The target was an MBL fold metallo-hydrolase from a Marinimicrobia bacterium, possibly just one domain of it: MTPKITPTVDHWLNTGELKVGDFLIQCVETPGHTPGGTCLVINDHVFTGDTIFAGSVGRTDLPGGDWNTLCESLVKAMKEIPGDYILHPGHGLHTTLKNEMLKNPFLIPLLKRVNS

The starting binder was an antibody Fv: VH: EVQLVESGGGLVQPGGSLRLSCAASGFDFDNHAMSWVRQAPGKGLEWVATIDDDGSSTYYLDSVKGRFTISRDSSKNTLYLQMNSLRAEDTAVYYCAPLMQGLFLYWGQGTLVTVSS VL: DIQMTQSPSSLSASVGDRVTITCKASQNINKNLAWYQQKPGKAPKTLIYLASNLLTGVPSRFSGSGSGTDFTLTISSLQPEDFATYFCLQGKNYTSTFGQGTKVEIK

Predicted starting complex, target first:
Amino acid sequence: MTPKITPTVDHWLNTGELKVGDFLIQCVETPGHTPGGTCLVINDHVFTGDTIFAGSVGRTDLPGGDWNTLCESLVKAMKEIPGDYILHPGHGLHTTLKNEMLKNPFLIPLLKRVNS
Amino acid sequence: EVQLVESGGGLVQPGGSLRLSCAASGFDFDNHAMSWVRQAPGKGLEWVATIDDDGSSTYYLDSVKGRFTISRDSSKNTLYLQMNSLRAEDTAVYYCAPLMQGLFLYWGQGTLVTVSS
Amino acid sequence: DIQMTQSPSSLSASVGDRVTITCKASQNINKNLAWYQQKPGKAPKTLIYLASNLLTGVPSRFSGSGSGTDFTLTISSLQPEDFATYFCLQGKNYTSTFGQGTKVEIK
């Protein structure tokens, strides 16, 4: 086939959403580890990059990191993402927000900000 | 549950060698820097060495540089400390801990190293 | 090299007393500070991380405050099980530094 048709990002449907072919991707901006940190929600799967790990969260002690900003992002993620969706961190074990809200020492102190 | 189990301590003569191990479980080992911390009998806590999450960078207390080597094995979730040219001042309980936001939240129970004639 | 100066080195107190322990960093460490409790013959136990967050299972009578260079651990009403040695730790730049410890003894 001489011409090739490569799917491209169609465009932003609105702030925080992106369409790629037949998939709707919700983008949840979660700065703190880096200024550009983002979680991608596709169906019941969430790609959290270096924002949330099983039992931990992204480092904020490197250039561009900020702990207060990451805490705001974590509260936002816990409010916006269903707790039973499967989290896929940039590295390591899969988890869920439900599990991390129960056990993660960096999320537990933030729960009152989520539930208020 | 985070668990950290140190082993490999014992009695050794000055100039001798020991290899400490720390078996880690209950957290994502590959996403955390790991440290060794020691405590001489009756003394305070002293950081000894750190290795980053992928093993590419290592950091040492000045007094152990060139004698101690920190390493990790991702396939076994295990941290190591190779201690060579041991001195009496290295006598301590050795703890391992993951760094979480640069801090130690969880600790092992430690393994005793005694360097004595 | 970040030095941590902890004070006092020891104190005597009675059950029910309010106890305050301080750590001073030789340079700005933001909130990268933890507090530990250690009893003789035991591993350290984490009380507080990132200056003010209580680790799960630590009694609410423990609290931490501070940012930058000056940090405080407070025990609002001392209990018999709180007689121990307390350490601070700075965790900036992978080269952690401990304070020298504060021994809290029964009066």

The site consisted mostly of target loops, around Phe53 to Asp61, Gly90 to Gly92, and Pro105 and Phe106, along with helical residues such as Trp67 and Pro109. Binder residues carry the prefix H: (heavy chain) or L: (light chain) and are numbered sequentially along each chain; unprefixed residues are the target's. All structures and outcomes here came from prediction, and none from an assay. Each step edited the best design so far, called the reference, and was compared with it.

Step 1 changed H:Leu105 to Asp and L:Leu55 to Glu. H:Leu105, in CDR-H3, had packed against Pro105 and Phe106, while L:Leu55, in CDR-L2, had grazed Pro105. In this model, the pair appeared to leave the binder far worse at binding the target, and it was dropped. No reliable pose emerged. Two carboxylates probably suited this nonpolar patch poorly, though their effects could not be separated.

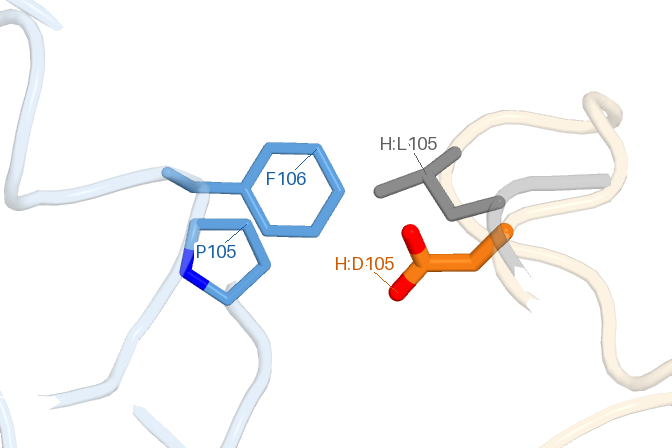
H:Leu105 to Asp near Pro105 and Phe106, overlaid on the earlier pose, with the old side chain gray, the new one orange and target residues blue. Here and below, any dashes link polar atoms that lie close in one sampled model; the text goes by what most predictions agree on, which may be fewer bonds.

Step 2 changed L:Leu55 to Gly, at that same light contact with Pro105. Predicted binding suffered badly, and the leucine stayed. The model could not place the variant with confidence. So small a contact hardly explained the loss; the leucine may also have supported neighbouring binder residues.

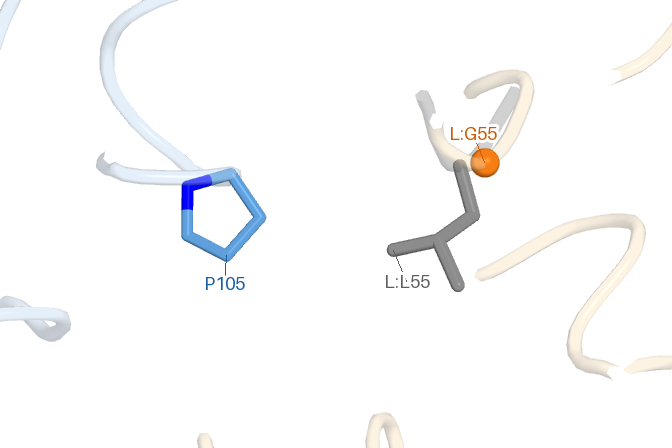
L:Leu55 to Gly, shown with Pro105.

Step 3 changed H:Tyr106 to Asn, at a CDR-H3 position that had only brushed Pro105. Binding-wise, the variant was predicted to be essentially unchanged, so the reference stood. The asparagine made no consistent target contact, suggesting that the ring had contributed little.

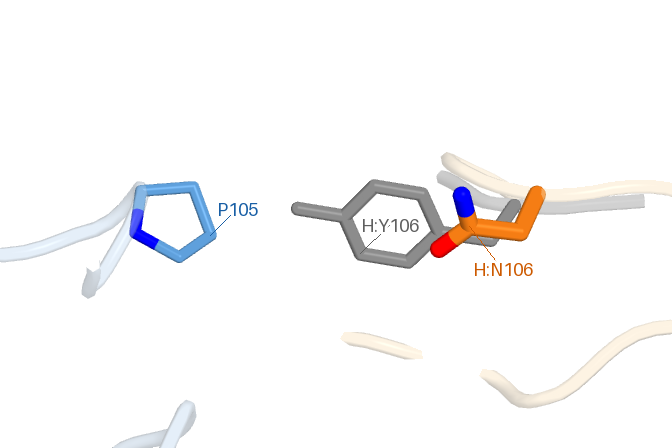
H:Tyr106 to Asn, shown with Pro105.

Step 4 changed L:Asn93 to Ser in CDR-L3, where the asparagine had made marginal contact with Asp61. The edit appeared to leave the modelled binder no better or worse, and was not kept. The serine had no steady partner. Elsewhere, H:His32 gained a hydrogen bond to Ser56 and H:Asp28 lost its packing on Gly92. The edited position seemed peripheral.

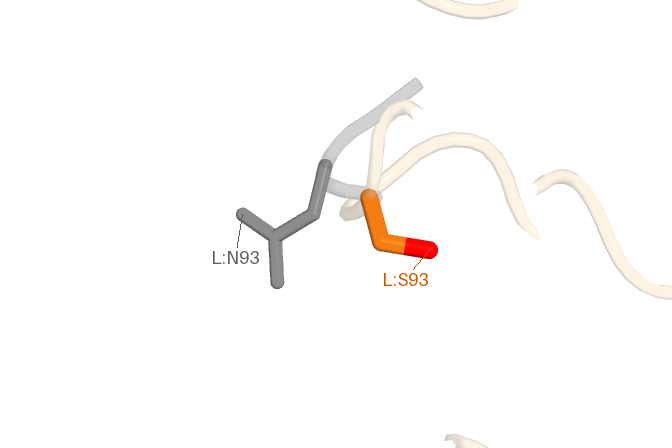
L:Asn93 to Ser, with the old binder overlaid on the new pose and no target residue near enough to draw.

Step 5 changed L:Leu50 to Lys. This CDR-L2 leucine had rested against Trp67 and Phe106. Predicted binding suffered, and the edit was discarded. The variant's placement was uncertain, but a long, charged side chain plausibly fitted these two rings less well than a compact hydrophobic one.

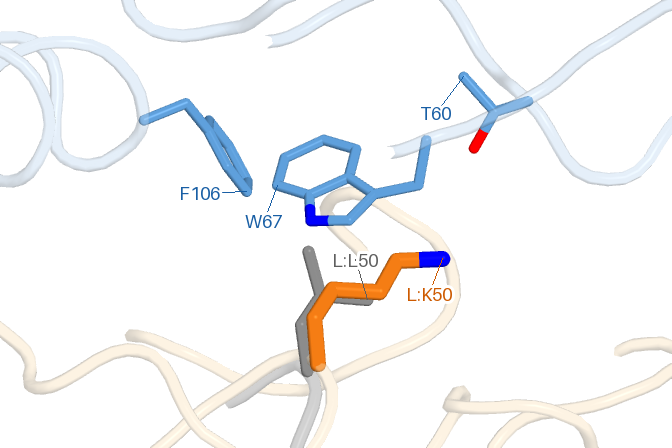
L:Leu50 to Lys, shown with Thr60, Trp67 and Phe106.

Step 6 changed H:Leu105 to Tyr and L:Tyr49 to Phe. Both originals had packed on Pro105 and Phe106, and L:Tyr49, a framework residue, had also hydrogen-bonded to the Pro105 backbone. The variant's computed binding was impaired, so the reference remained. There was no trustworthy pose to inspect. Losing the hydroxyl at L:49, adding bulk at H:105, or both could have been responsible.

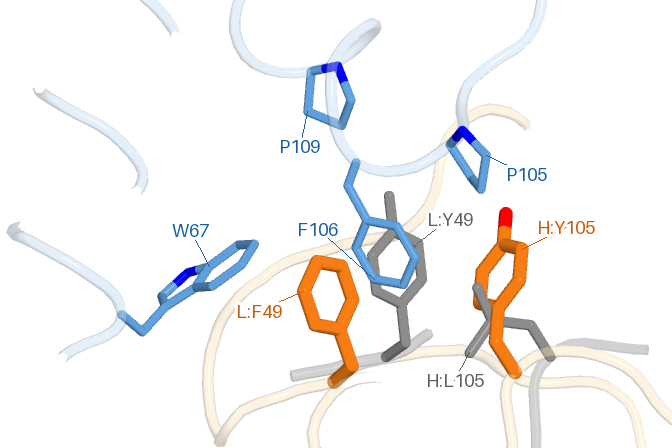
L:Tyr49 to Phe and H:Leu105 to Tyr, shown with Trp67, Pro105, Phe106 and Pro109.

Step 7 changed H:Met100 to Leu in CDR-H3, where the methionine had packed on Phe106. In this model, the edit appeared to make the binder better at binding, and the variant became the reference. Leucine kept the Phe106 contact, and neighbouring H:Gln101 gained a hydrogen bond to the Val57 backbone. In these surroundings, the less flexible side chain may have helped seat the loop.

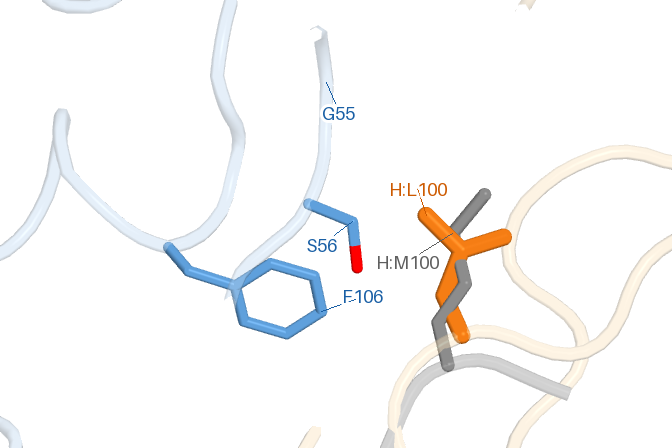
H:Met100 to Leu, shown with Gly55, Ser56 and Phe106.

Step 8 changed H:Asp28 to Gly and H:Asn31 to Met, both in CDR-H1. The aspartate had packed on Gly92 and Leu93 and hydrogen-bonded to the Leu93 backbone; the asparagine had lain against His91. Predicted binding improved, and both edits were carried forward. H:Gly28 only skimmed Leu93, but H:Met31 reached across Asp50, Phe53 and His91. H:His32 also gained packing on Phe53, and H:Leu100 on Ser56. Broader packing probably outweighed the lost hydrogen bond, although neither edit was tested alone.

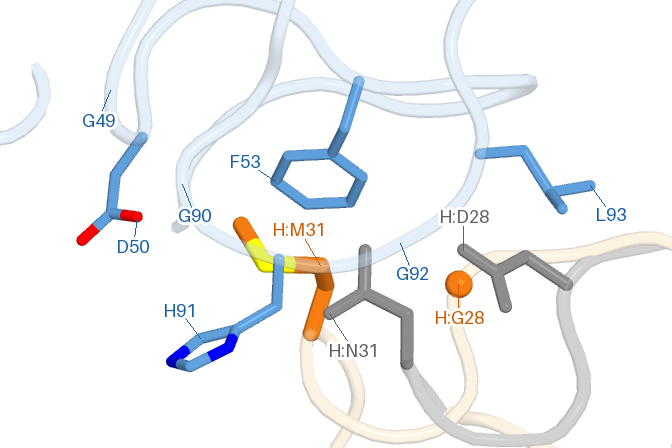
H:Asn31 to Met and H:Asp28 to Gly, shown with Asp50, Phe53, His91, Gly92 and Leu93 among the nearby target residues.

Step 9 changed H:Asp52 to Gln and H:Gln101 to Leu. H:Asp52, in CDR-H2, had formed a salt bridge with Arg59. H:Gln101 had hydrogen-bonded to the backbone of Val57 and Gly58 while packing on Trp67 and Phe106. Binding-wise, the variant was predicted to be severely impaired, and it was set aside. It had no dependable pose. The edits removed a charge pair and a hydrogen-bonding amide together, and either loss could have mattered.

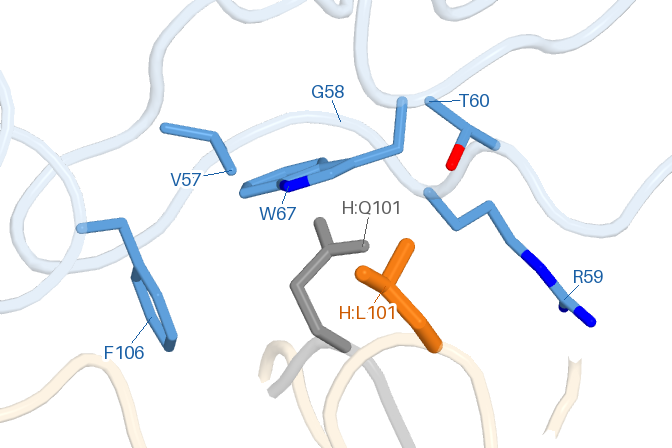
H:Gln101 to Leu, shown with Val57, Gly58, Arg59, Thr60, Trp67 and Phe106.

Step 10 changed H:Leu105 to Tyr and L:Leu50 to Tyr. The former had packed on Pro105, the latter on Trp67 and Phe106. The modelled binder appeared far worse at binding, and neither edit was kept. The pose shifted, with H:Tyr105 on Phe106 and L:Tyr50 on Trp67 and Asn68. New contacts formed, including a backbone hydrogen bond between H:Gly28 and Gly55, but the packing gained by H:His32 and H:Leu100 in step 8 disappeared, as did the H:Gln101 bond to Val57. The larger rings may have pushed the binder out of register.

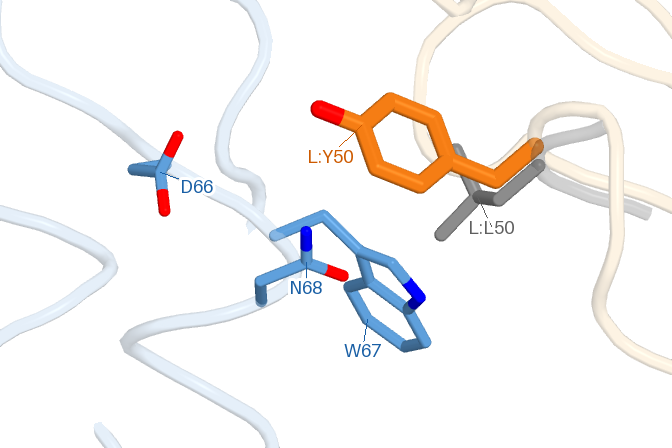
L:Leu50 to Tyr near Asp66, Trp67 and Asn68, with the old binder overlaid on the new pose.

Step 11 changed H:His32 to Asn in CDR-H1, where the histidine had packed on Phe53. Predicted binding suffered heavily, and the reference was retained. The asparagine merely grazed Ser56, while L:Tyr94 traded packing on Asp61 for a hydrogen bond to Arg59. With leucine at H:100, the ring's contact with Phe53 may have been hard to spare.

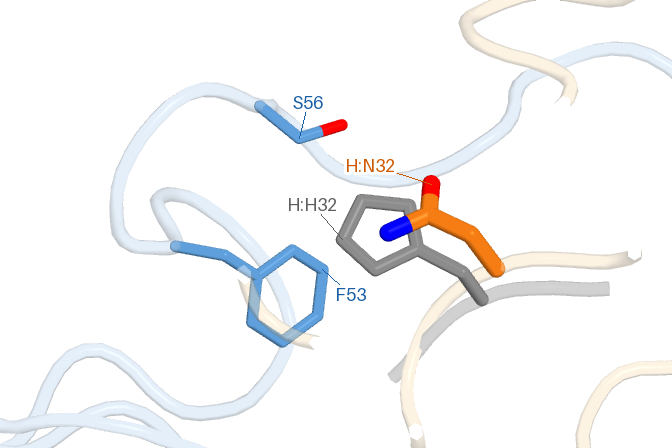
H:His32 to Asn, shown with Phe53 and Ser56.

Step 12 changed H:Gln101 to Val and L:Leu50 to Met. Both originals had touched Trp67 and Phe106, and the glutamine had also bonded to the Val57 and Gly58 backbone. Computed binding was greatly impaired, and the pair was dropped. No confident arrangement was found. Valine could not supply the glutamine's hydrogen bonds, a likely cost, but the methionine's share was unknown.

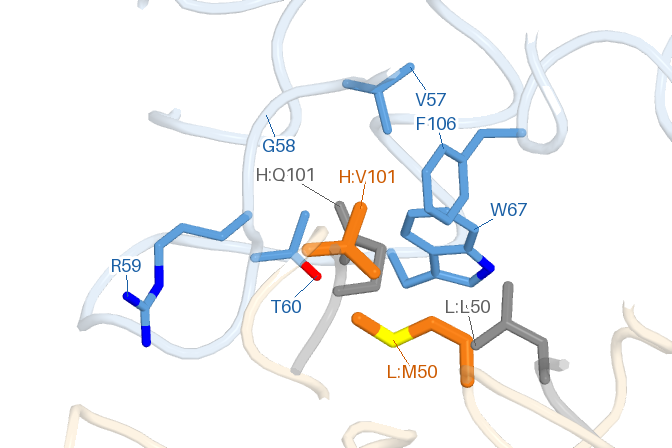
H:Gln101 to Val and L:Leu50 to Met, shown with Val57 to Thr60, Trp67 and Phe106.

Step 13 changed H:Leu100 to Val, where the leucine had contacted Ser56 and Phe106. In this model, the edit appeared to leave the binder much worse at binding, so the leucine stayed. Valine kept only Phe106, and the pose moved. H:His32 left Phe53 for a hydrogen bond to Ser56, H:Gln101 lost its bond to Val57, and L:Tyr49 lost its packing on Pro105. Valine was probably too short to fill this space.

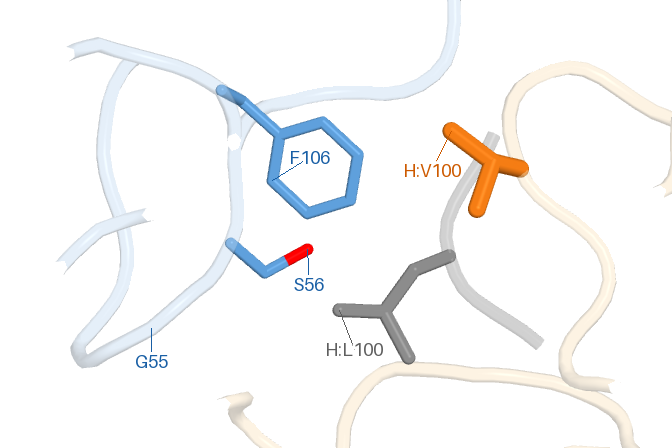
H:Leu100 to Val, shown with Gly55, Ser56 and Phe106.

Step 14 changed L:Leu50 to Tyr on its own, at the contact with Trp67 and Phe106. Predicted binding suffered sharply, and the reference was unchanged. The model settled on no reliable pose. This edit could thus have accounted for the loss in step 10, and it suggested that shape mattered here as well as hydrophobicity.

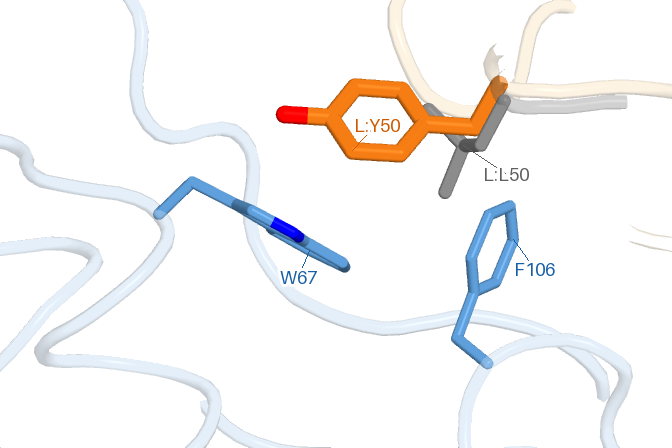
L:Leu50 to Tyr near Trp67 and Phe106, overlaid on the earlier pose.

Step 15 changed H:His32 to Asn and H:Leu100 to Met. The histidine had packed on Phe53, and the leucine on Ser56 and Phe106. Binding-wise, the variant was predicted to be improved, and it became the reference. H:Asn32 lightly touched Phe53 and Ser56, and H:Met100 kept both of the leucine's contacts. H:Gly28 gained a backbone-to-backbone hydrogen bond with Ala54, while H:Gln101 lost its bond to Val57. Since H:Asn32 alone had fared badly and leucine had earlier beaten methionine, the positions appeared to be coupled. Flexible methionine may have accommodated the remodelled CDR-H1, though the contacts did not settle this.

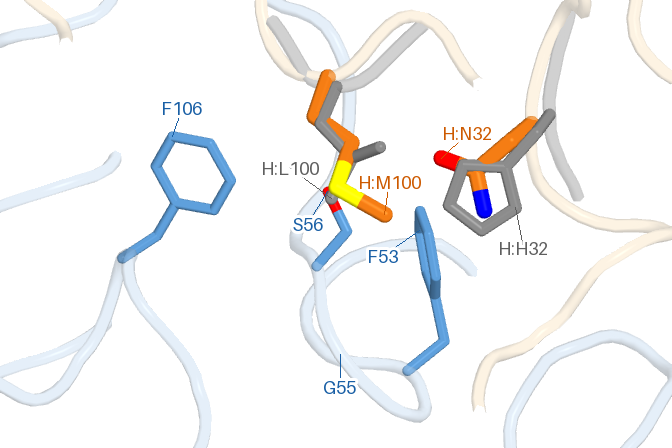
H:Leu100 to Met and H:His32 to Asn, shown with Phe53, Gly55, Ser56 and Phe106.

Step 16 changed L:Leu55 to Asp and L:Asn93 to Leu. The originals had made faint contact with Pro105 and Asp61, respectively. The modelled binder appeared far worse at binding, and the edits were discarded. Its pose was unresolved. Steps 1 and 2 made the loss of L:Leu55 the likelier cause, but L:Leu93 was never tested separately.

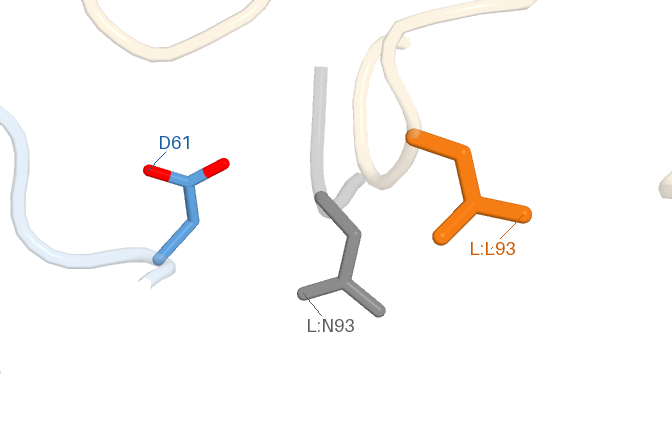
L:Asn93 to Leu, shown with Asp61.

The best design overall came from step 15: VH: EVQLVESGGGLVQPGGSLRLSCAASGFGFDMNAMSWVRQAPGKGLEWVATIDDDGSSTYYLDSVKGRFTISRDSSKNTLYLQMNSLRAEDTAVYYCAPLMQGLFLYWGQGTLVTVSS VL: DIQMTQSPSSLSASVGDRVTITCKASQNINKNLAWYQQKPGKAPKTLIYLASNLLTGVPSRFSGSGSGTDFTLTISSLQPEDFATYFCLQGKNYTSTFGQGTKVEIK

It differed from the start by H:Asp28 to Gly, H:Asn31 to Met and H:His32 to Asn, with H:Met100 restored. Its predicted binding was far better than the start's, and its modelled interface was moderately confident.

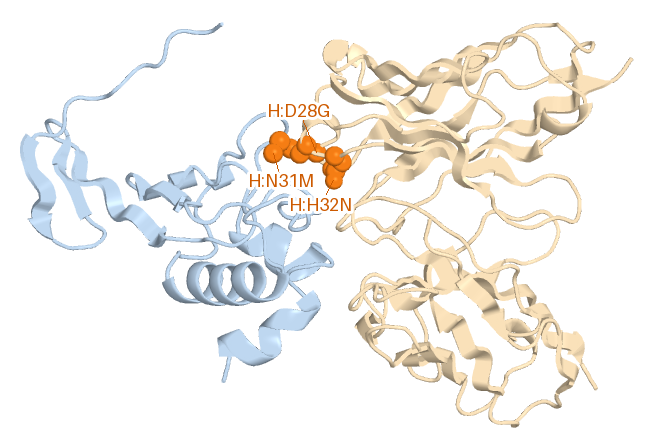
The final complex, with the target pale blue, the binder pale orange and side chains that differ from the start as orange spheres.

The predictions favored covering the target's Trp67, Pro105 and Phe106 with closely fitting, largely hydrophobic side chains: leucines at L:50 and H:105, tyrosine at L:49, and methionine or leucine at H:100, chosen together with H:32. L:Leu55 also appeared important despite its slight contact. The target's Gly58 and Thr60 were served by hydrogen bonds from H:Gln101, and its Arg59 and Asp61 by packing from L:Tyr94. In CDR-H1, the favored combination laid H:Met31 across Asp50, Phe53 and His91, with the H:Gly28 backbone bonded to Ala54.

The predictions disfavored charges near the nonpolar patch, tyrosine at L:50, a shorter side chain at H:100, and asparagine at H:32 alongside H:Leu100. Variants that replaced H:Gln101 with a nonpolar residue also fared badly, though each carried a second edit. H:Tyr106 and L:Asn93 each tolerated a small polar replacement, with no predicted gain.